User: The target is the bacterial DNA mismatch repair protein MutS: MGGESSSNKPAAGAVVLPVDGLLDLHQFAPADIPAVVPAYLEACREKGILEVRIVHGKGRGILRRGLLALLERLPEVVAVRPAGPGRGSWGAVIVTMRPAPRA

The starting nanobody, with each chain numbered sequentially, is: QVQLVESGGGLVQAGGSLRLSCAASGFDIEVWRMEWYRQAPGKEREGVASLGPRGHGTRYADSVKGRFTISRDNAKNTVYLQMNSLKPEDTAVYYCNVWRIDGEDYLEFYWGQGTQVTVSA

A model of the two together, with the target as the first chain:
């Protein structure tokens, strides 16, 4: 089978994001998502924000599937649901987390 | 100007050891959370070790407990992962990241390019 549909090699980088419960993945290469998503979710949880909207984009099925697999493995995550009704999933998911254990 | 540079990866026989380094420049790592995670070919990403601000809250994945140790040297601004008793299933790209929440409720998050660790049978 041919090569990858996009580069999966992560590059060193940096991001500064408001901890407000909205993470827009459009600005990230897919290879960076496994590093950024768990860190953002933990930052939100530390601030008491337990419901986070992650925007991955309509028509990004490979990205969405990878995101869902990642979220499934995070022990702090208790639920993941589409942001919109029905099959039109709106290019985003809603992540619900358990509260931080201390404080 | 802010950088994380990972090093120390390579090819090693099962049972061997490697020490990964993550050198930070452009900021002091003392009050940041530092983490190592890995991704094996065809596998999902997994956390390996985490060290909280000021050395609190050390955590390890069950698969590496007793074999791996995360540490830092604030004077060298460097995070380490000592990996002992290596197994073929430890083969992966290992990534260093550091993060904190600043005083304006922004996540500041830095990550490196990763370093390949290959453990032969």
């Amino acid at each position: 089978m041919g090569g990858e549909s996009s580069s999966n090699k992560p590059a060193a980088g940096a991001v500064v994001l408001p901890v407000d419960g909205l993470l827009d993945l459009h600005q990230f290469a897919p290879a960076d998502i496994p590093a950024v998503v768990p860190a953002y979710l933990e930052a939100c949880r530390e601030k008491g924000i337990l419901e986070v909207r992650i925007v991955h984009g309509k028509g990004r099925g490979i990205l969405r599937r990878g995101l869902l697999a990642l979220l499934e493995r995070l022990p702090e995550v208790v639920a993941v649901r589409p942001a919109g009704p029905g099959r039109g999933s709106w290019g985003a998911v809603i992540v619900t987390m358990r509260p931080a254990p201390r404080a | 100007q802010v950088q994380l540079v990972e090093s120390g990866g390579g090819l090693v026989q099962a049972g061997g050891s490697l020490r990964l380094s993550c050198a930070a420049s452009g900021f002091d790592i003392e009050v940041w959370r530092m983490e190592w995670y890995r991704q094996a070919p065809g596998k999902e990403r997994e956390g390996v070790a985490s060290l909280g601000p000021r050395g609190h809250g050390t955590r390890y994945a069950d698969s590496v407990k007793g074999r791996f140790t995360i540490s830092r040297d604030n004077a060298k601004n460097t995070v380490y992962l000592q990996m002992n008793s290596l197994k073929p299933e430890d083969t992966a790209v290992y990534y260093c990241n550091v993060w904190r929440i600043d005083g304006e409720d922004y996540l500041e998050f830095y990550w490196g390019q990763g370093t390949q660790v290959t453990v032969s049978a």

Advisor: All structures and binding outcomes here are predicted from models of the complex, not measured.

User: What do the binder edits I101R and L107S do?

Advisor: They are predicted to impair binding greatly. In the starting CDR3 loop, I101 rests against target A43, E46 and K47, while L107 meets target L17, A39 and Y40. The edited binder has no reliable placement. Losing hydrophobic contact is a plausible cause, though either edit could be responsible.

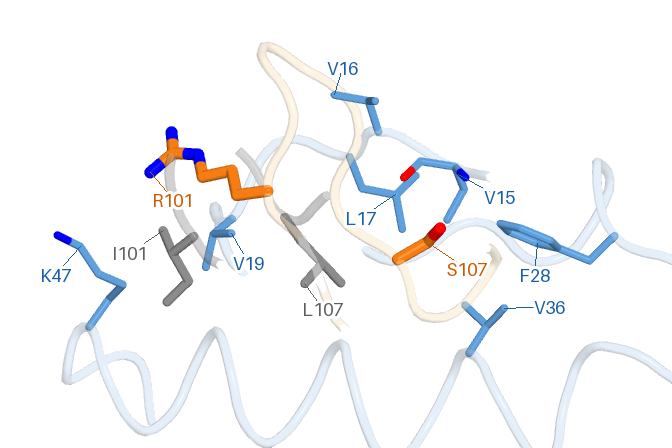
I101R and L107S are overlaid on the earlier pose near target L17, V19 and K47, with old side chains gray, new ones orange and target residues blue. Throughout, dashed lines are the polar contacts of just the one model drawn; some don't hold up in repeat predictions, and the text doesn't count them.

User: What about L107Y with Y110W?

Advisor: This design scores far below the start, which remains the incumbent. Binder L107 originally sits against target L17, A39 and Y40, and binder Y110 against target A14. The larger replacements may be hard to accommodate, but the modeled complex is too uncertain to tell.

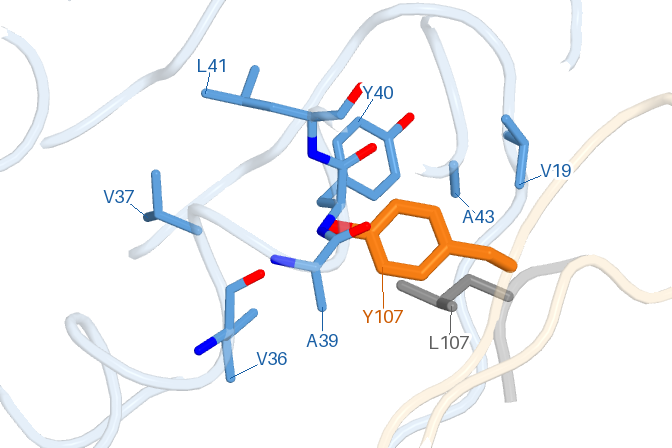
L107Y is overlaid on the earlier pose near target A39, Y40 and A43.

User: And I101V alone?

Advisor: The predicted effect is positive, and this becomes the incumbent. Binder I101 touches target A43, E46 and K47, whereas V101 touches target V19 and A43. The shorter side chain may fit better because its neighbors are now nonpolar.

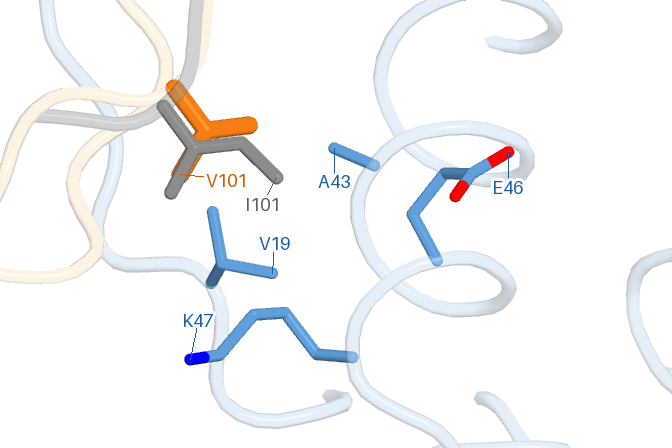
I101V is shown with target V19, A43, E46 and K47.

User: Keeping V101, how do D105Y and F109I fare?

Advisor: They score far below the incumbent. Binder Y105 keeps the backbone hydrogen bond to target V19 but loses aspartate's salt bridge to target K47. Binder I109 still meets target V15, V36 and A39, but no longer A35. The salt bridge from framework R45 to target D32 also goes, and although binder R33 gains one to target E46, no single change can be assigned the outcome.

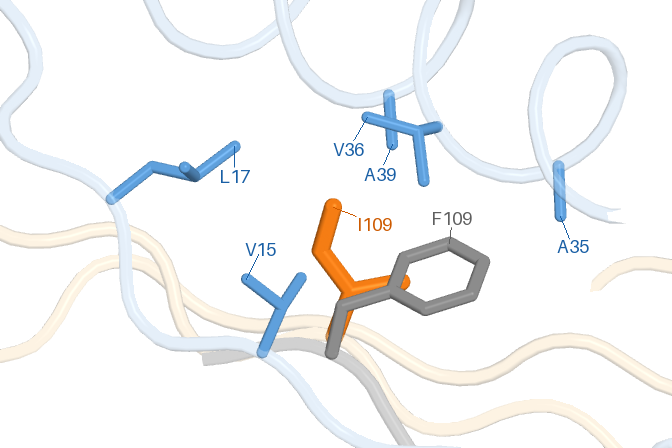
F109I is shown among target V15, A35, V36 and A39.

User: What happens with F109L and Y110Q?

Advisor: The predicted effect is strongly negative. In the incumbent, F109 covers target V15, A35, V36 and A39, and Y110 lies against target A14. Removing both rings may cost useful nonpolar surface, but there is no dependable pose to confirm it.

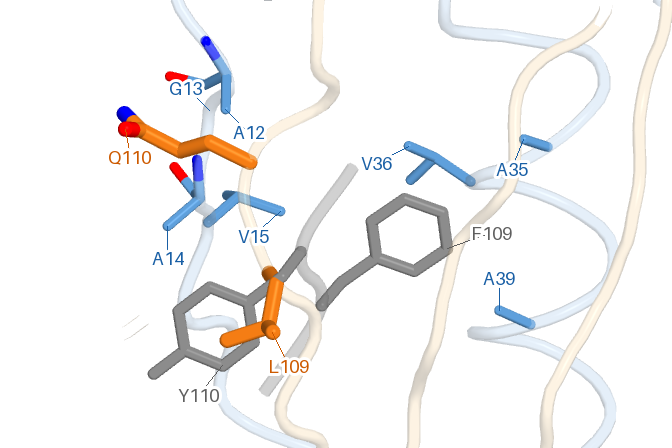
F109L and Y110Q are overlaid on the earlier pose near target A14, V15 and V36.

User: How about D105W with Y110F?

Advisor: This pair is predicted to impair binding. Binder W105 retains the backbone bond to target V19 and still touches target K47, but cannot form a salt bridge. Binder F110 meets target A14 as tyrosine does. Lost charge, added bulk or the missing hydroxyl could each contribute.

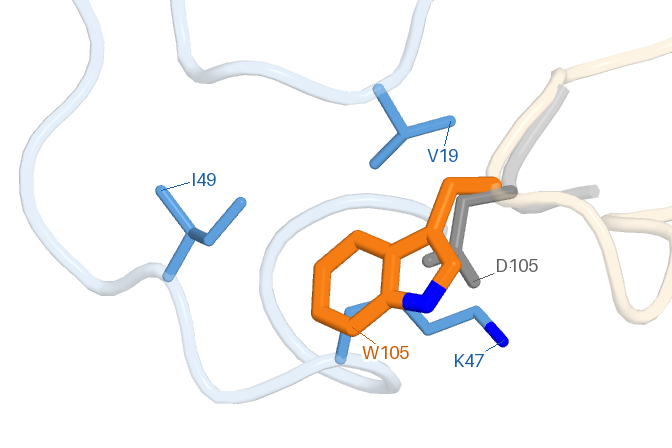
D105W is shown beside target V19, K47 and I49.

User: What do Y106L and Y110P give?

Advisor: They score far below the incumbent. Binder Y106 normally lies along target V16, L17 and P18, with binder Y110 at target A14, and the new design cannot be placed with confidence. CDR3 pairs with this target strand through backbone hydrogen bonds, so proline might distort the pairing, though losing the ring at 106 could also matter.

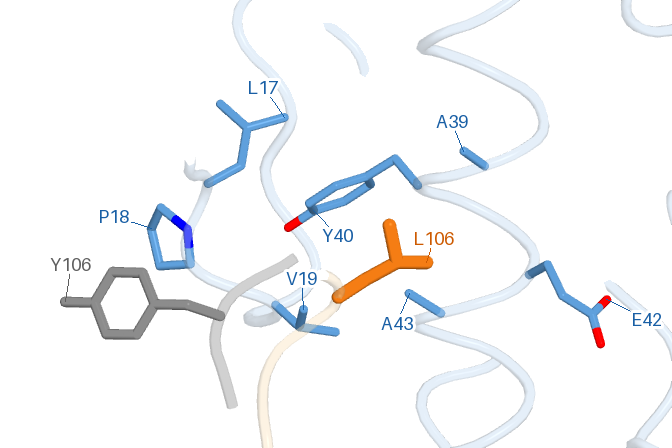
Y106L is overlaid on the earlier pose near target L17, P18 and V19.

User: And W99I with F109M?

Advisor: These edits are predicted to impair binding severely. Binder W99 contacts A39 and E42 on the target helix, while binder F109 spans that helix and target V15. No trustworthy arrangement emerges for the variant. The smaller side chains may cover the helix less well.

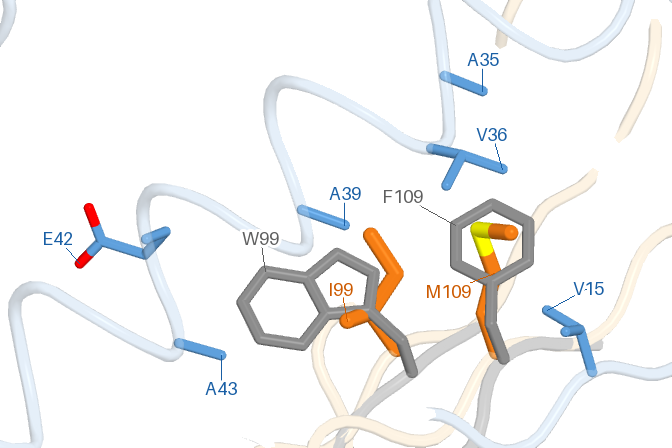
W99I and F109M are overlaid on the earlier pose near target V15, A39 and E42.

User: What about D105G and L107F?

Advisor: This design scores above the incumbent and replaces it. Binder F107 keeps leucine's backbone bond to target L17 and its contacts with L17, A39 and Y40, and also reaches target A43. Binder G105 keeps the backbone bond to target V19 while giving up the salt bridge to K47, and binder F109 loses its packing against target V15. Fuller hydrophobic filling at 107 may explain the gain, but glycine could contribute too. The salt bridge appears dispensable here.

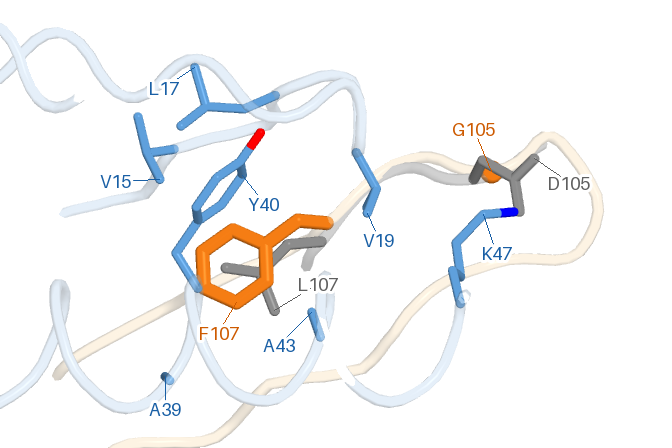
D105G and L107F are shown with target L17, V19, Y40, A43 and K47.

User: With G105 and F107 carried forward, what do E108G and F109R do?

Advisor: Their predicted effect is strongly negative. The incumbent's E108 touches target V16, and its F109 meets target A35, V36 and A39. The new contacts are uncertain. Arginine would bring charge to a nonpolar patch, and glycine might loosen the paired strand.

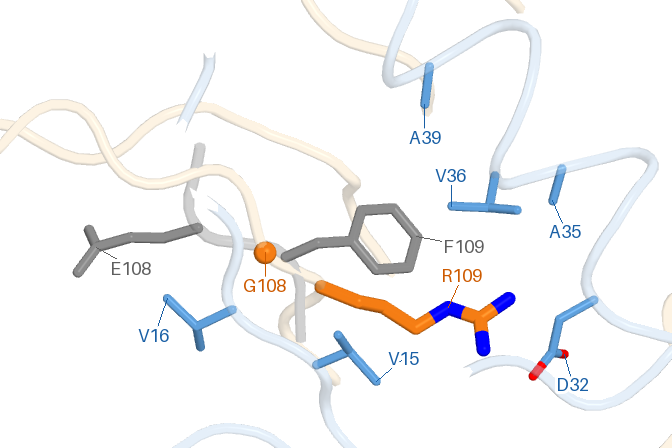
E108G and F109R are shown near target V15, V16, A35 and V36.

User: How does Y110E do by itself?

Advisor: It scores far below the incumbent. Where binder Y110 rests on target A14, glutamate only grazes G13 and A14. The binder shifts, framework W111 loses its hydrogen bonds to the target backbone at A11 and G13, and framework R45 loses its salt bridge to target D32. This suggests that tyrosine helps seat the neighboring framework in a way glutamate cannot.

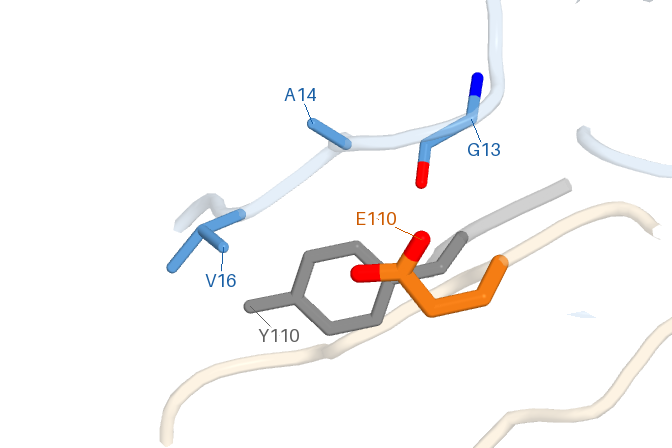
Y110E is shown with target G13, A14 and V16.

User: And F107H together with Y110E?

Advisor: The pair is predicted to impair binding greatly. It replaces the binder ring against target L17, A39, Y40 and A43 and the one against target A14, leaving no credible pose. Histidine may be too polar for its site, but Y110E is already damaging alone, so histidine's share is unknown.

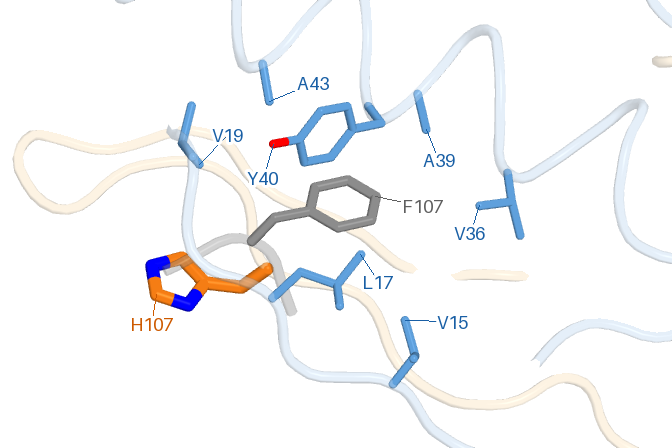
F107H is overlaid on the earlier pose near target L17, A39, Y40 and A43.

User: What comes of F109I with Y110F?

Advisor: The design scores below the incumbent. Binder I109 keeps the backbone bond to target V15 and contact with V36, but loses A35 and A39. Binder F110 retains target A14 and adds G13. Reduced coverage of the helix seems the likelier cause, although the edits are not separated.

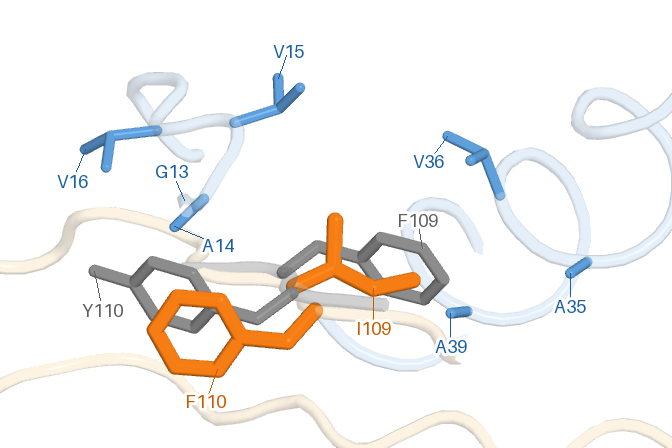
F109I and Y110F are shown with target G13, A14, A35, V36 and A39.

User: What about N97F and D102N?

Advisor: They are predicted to improve binding, and both join the incumbent. Binder N97 only brushes target A35, whereas F97 lies across A35, V36 and A39. Binder F109 gains packing against target V15 and F28, although binder F107 loses target A43 and binder R45 loses target A31 and D32. Binder position 102 has no persistent target contact before or after, so the new ring on the nonpolar helix face is the likelier explanation, without excluding a role for N102.

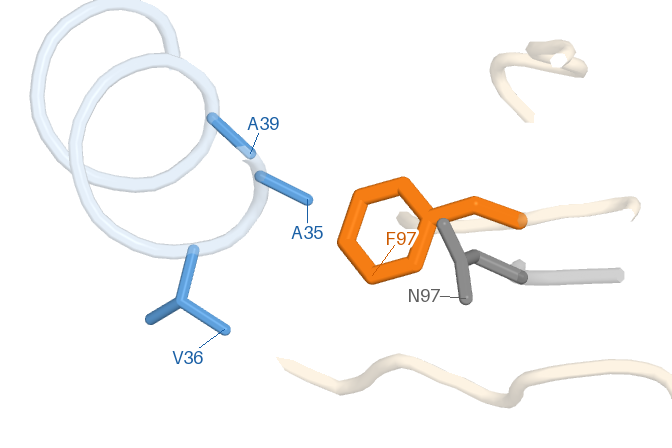
N97F is shown beside target A35, V36 and A39.

User: From there, what does F97Y do?

Advisor: Its predicted effect is strongly negative. Binder Y97 keeps target A35 but loses V36 and A39. The only chemical difference is a hydroxyl, which probably lacks room or a hydrogen-bond partner on this nonpolar surface.

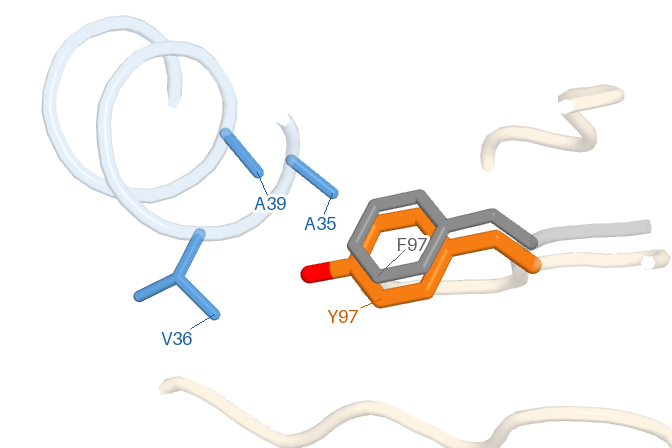
F97Y is shown beside target A35, V36 and A39.

User: And F97Y combined with Y106I?

Advisor: This scores far below the incumbent. Binder Y97 again retains only target A35, while binder I106 keeps target V16 and P18 but loses L17. A salt bridge also appears between binder R59 and target E42. Because F97Y alone carries a large penalty, the effect of Y106I is unclear.

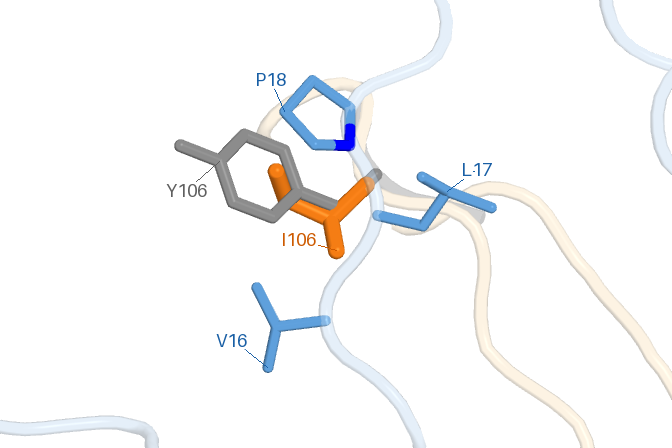
Y106I is shown along target V16, L17 and P18.

User: How do F97L and F109I fare?

Advisor: They are predicted to impair binding sharply. Binder L97 touches target A35 without reaching V36 or A39. Binder I109 keeps target V15 and V36 and gains a backbone bond to V15, but loses target F28. Despite contacts regained by binder R45 and F107, these aliphatic side chains seem to fill the site less well than the rings.

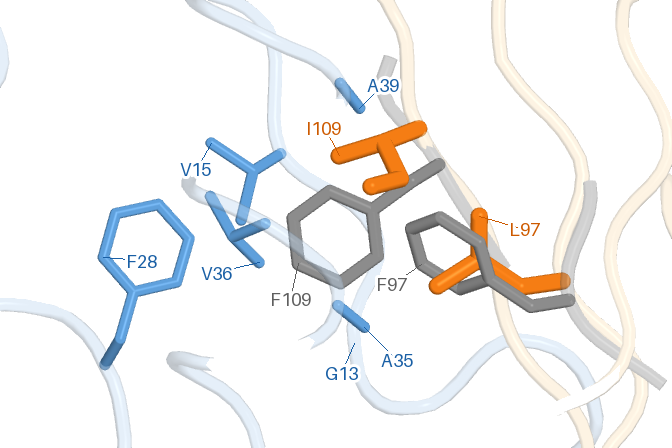
F97L and F109I are shown among target V15, F28, A35, V36 and A39.

User: Which design is best overall, and what does this target want from a binder?

Advisor: The best carries N97F, I101V, D102N, D105G and L107F, and scores far above the start with a confidently predicted interface: QVQLVESGGGLVQAGGSLRLSCAASGFDIEVWRMEWYRQAPGKEREGVASLGPRGHGTRYADSVKGRFTISRDNAKNTVYLQMNSLKPEDTAVYYCFVWRVNGEGYFEFYWGQGTQVTVSA

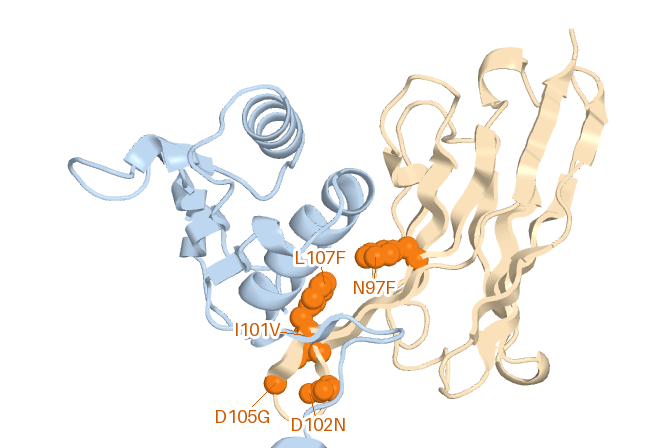
The final complex shows the target in pale blue and the binder in pale orange, with side chains that differ from the start as orange spheres.

The predictions favor a CDR3 that pairs with the target strand, through backbone bonds from binder G105 and F107 to target V19 and L17, while covering the adjacent helix with hydrophobic side chains. They favor phenylalanine at binder 97 against target A35, V36 and A39, at 107 against target L17, A39 and Y40, and at 109 against target V15, F28 and V36. A compact valine suits binder 101.

Around this core, the best design keeps aromatic W99 on the target helix, Y106 along the target strand and Y110 at target G13 and A14. Binder R33 and R59 form modeled salt bridges to target E46 and E76, though no edit tests them.

The clearest things to avoid, on these predictions, are tyrosine at binder 97 and glutamate at 110. Designs with polar side chains at 107, bulky rings at 105 or replacements for F109 also score lower, but those lessons rest on paired edits and are less certain.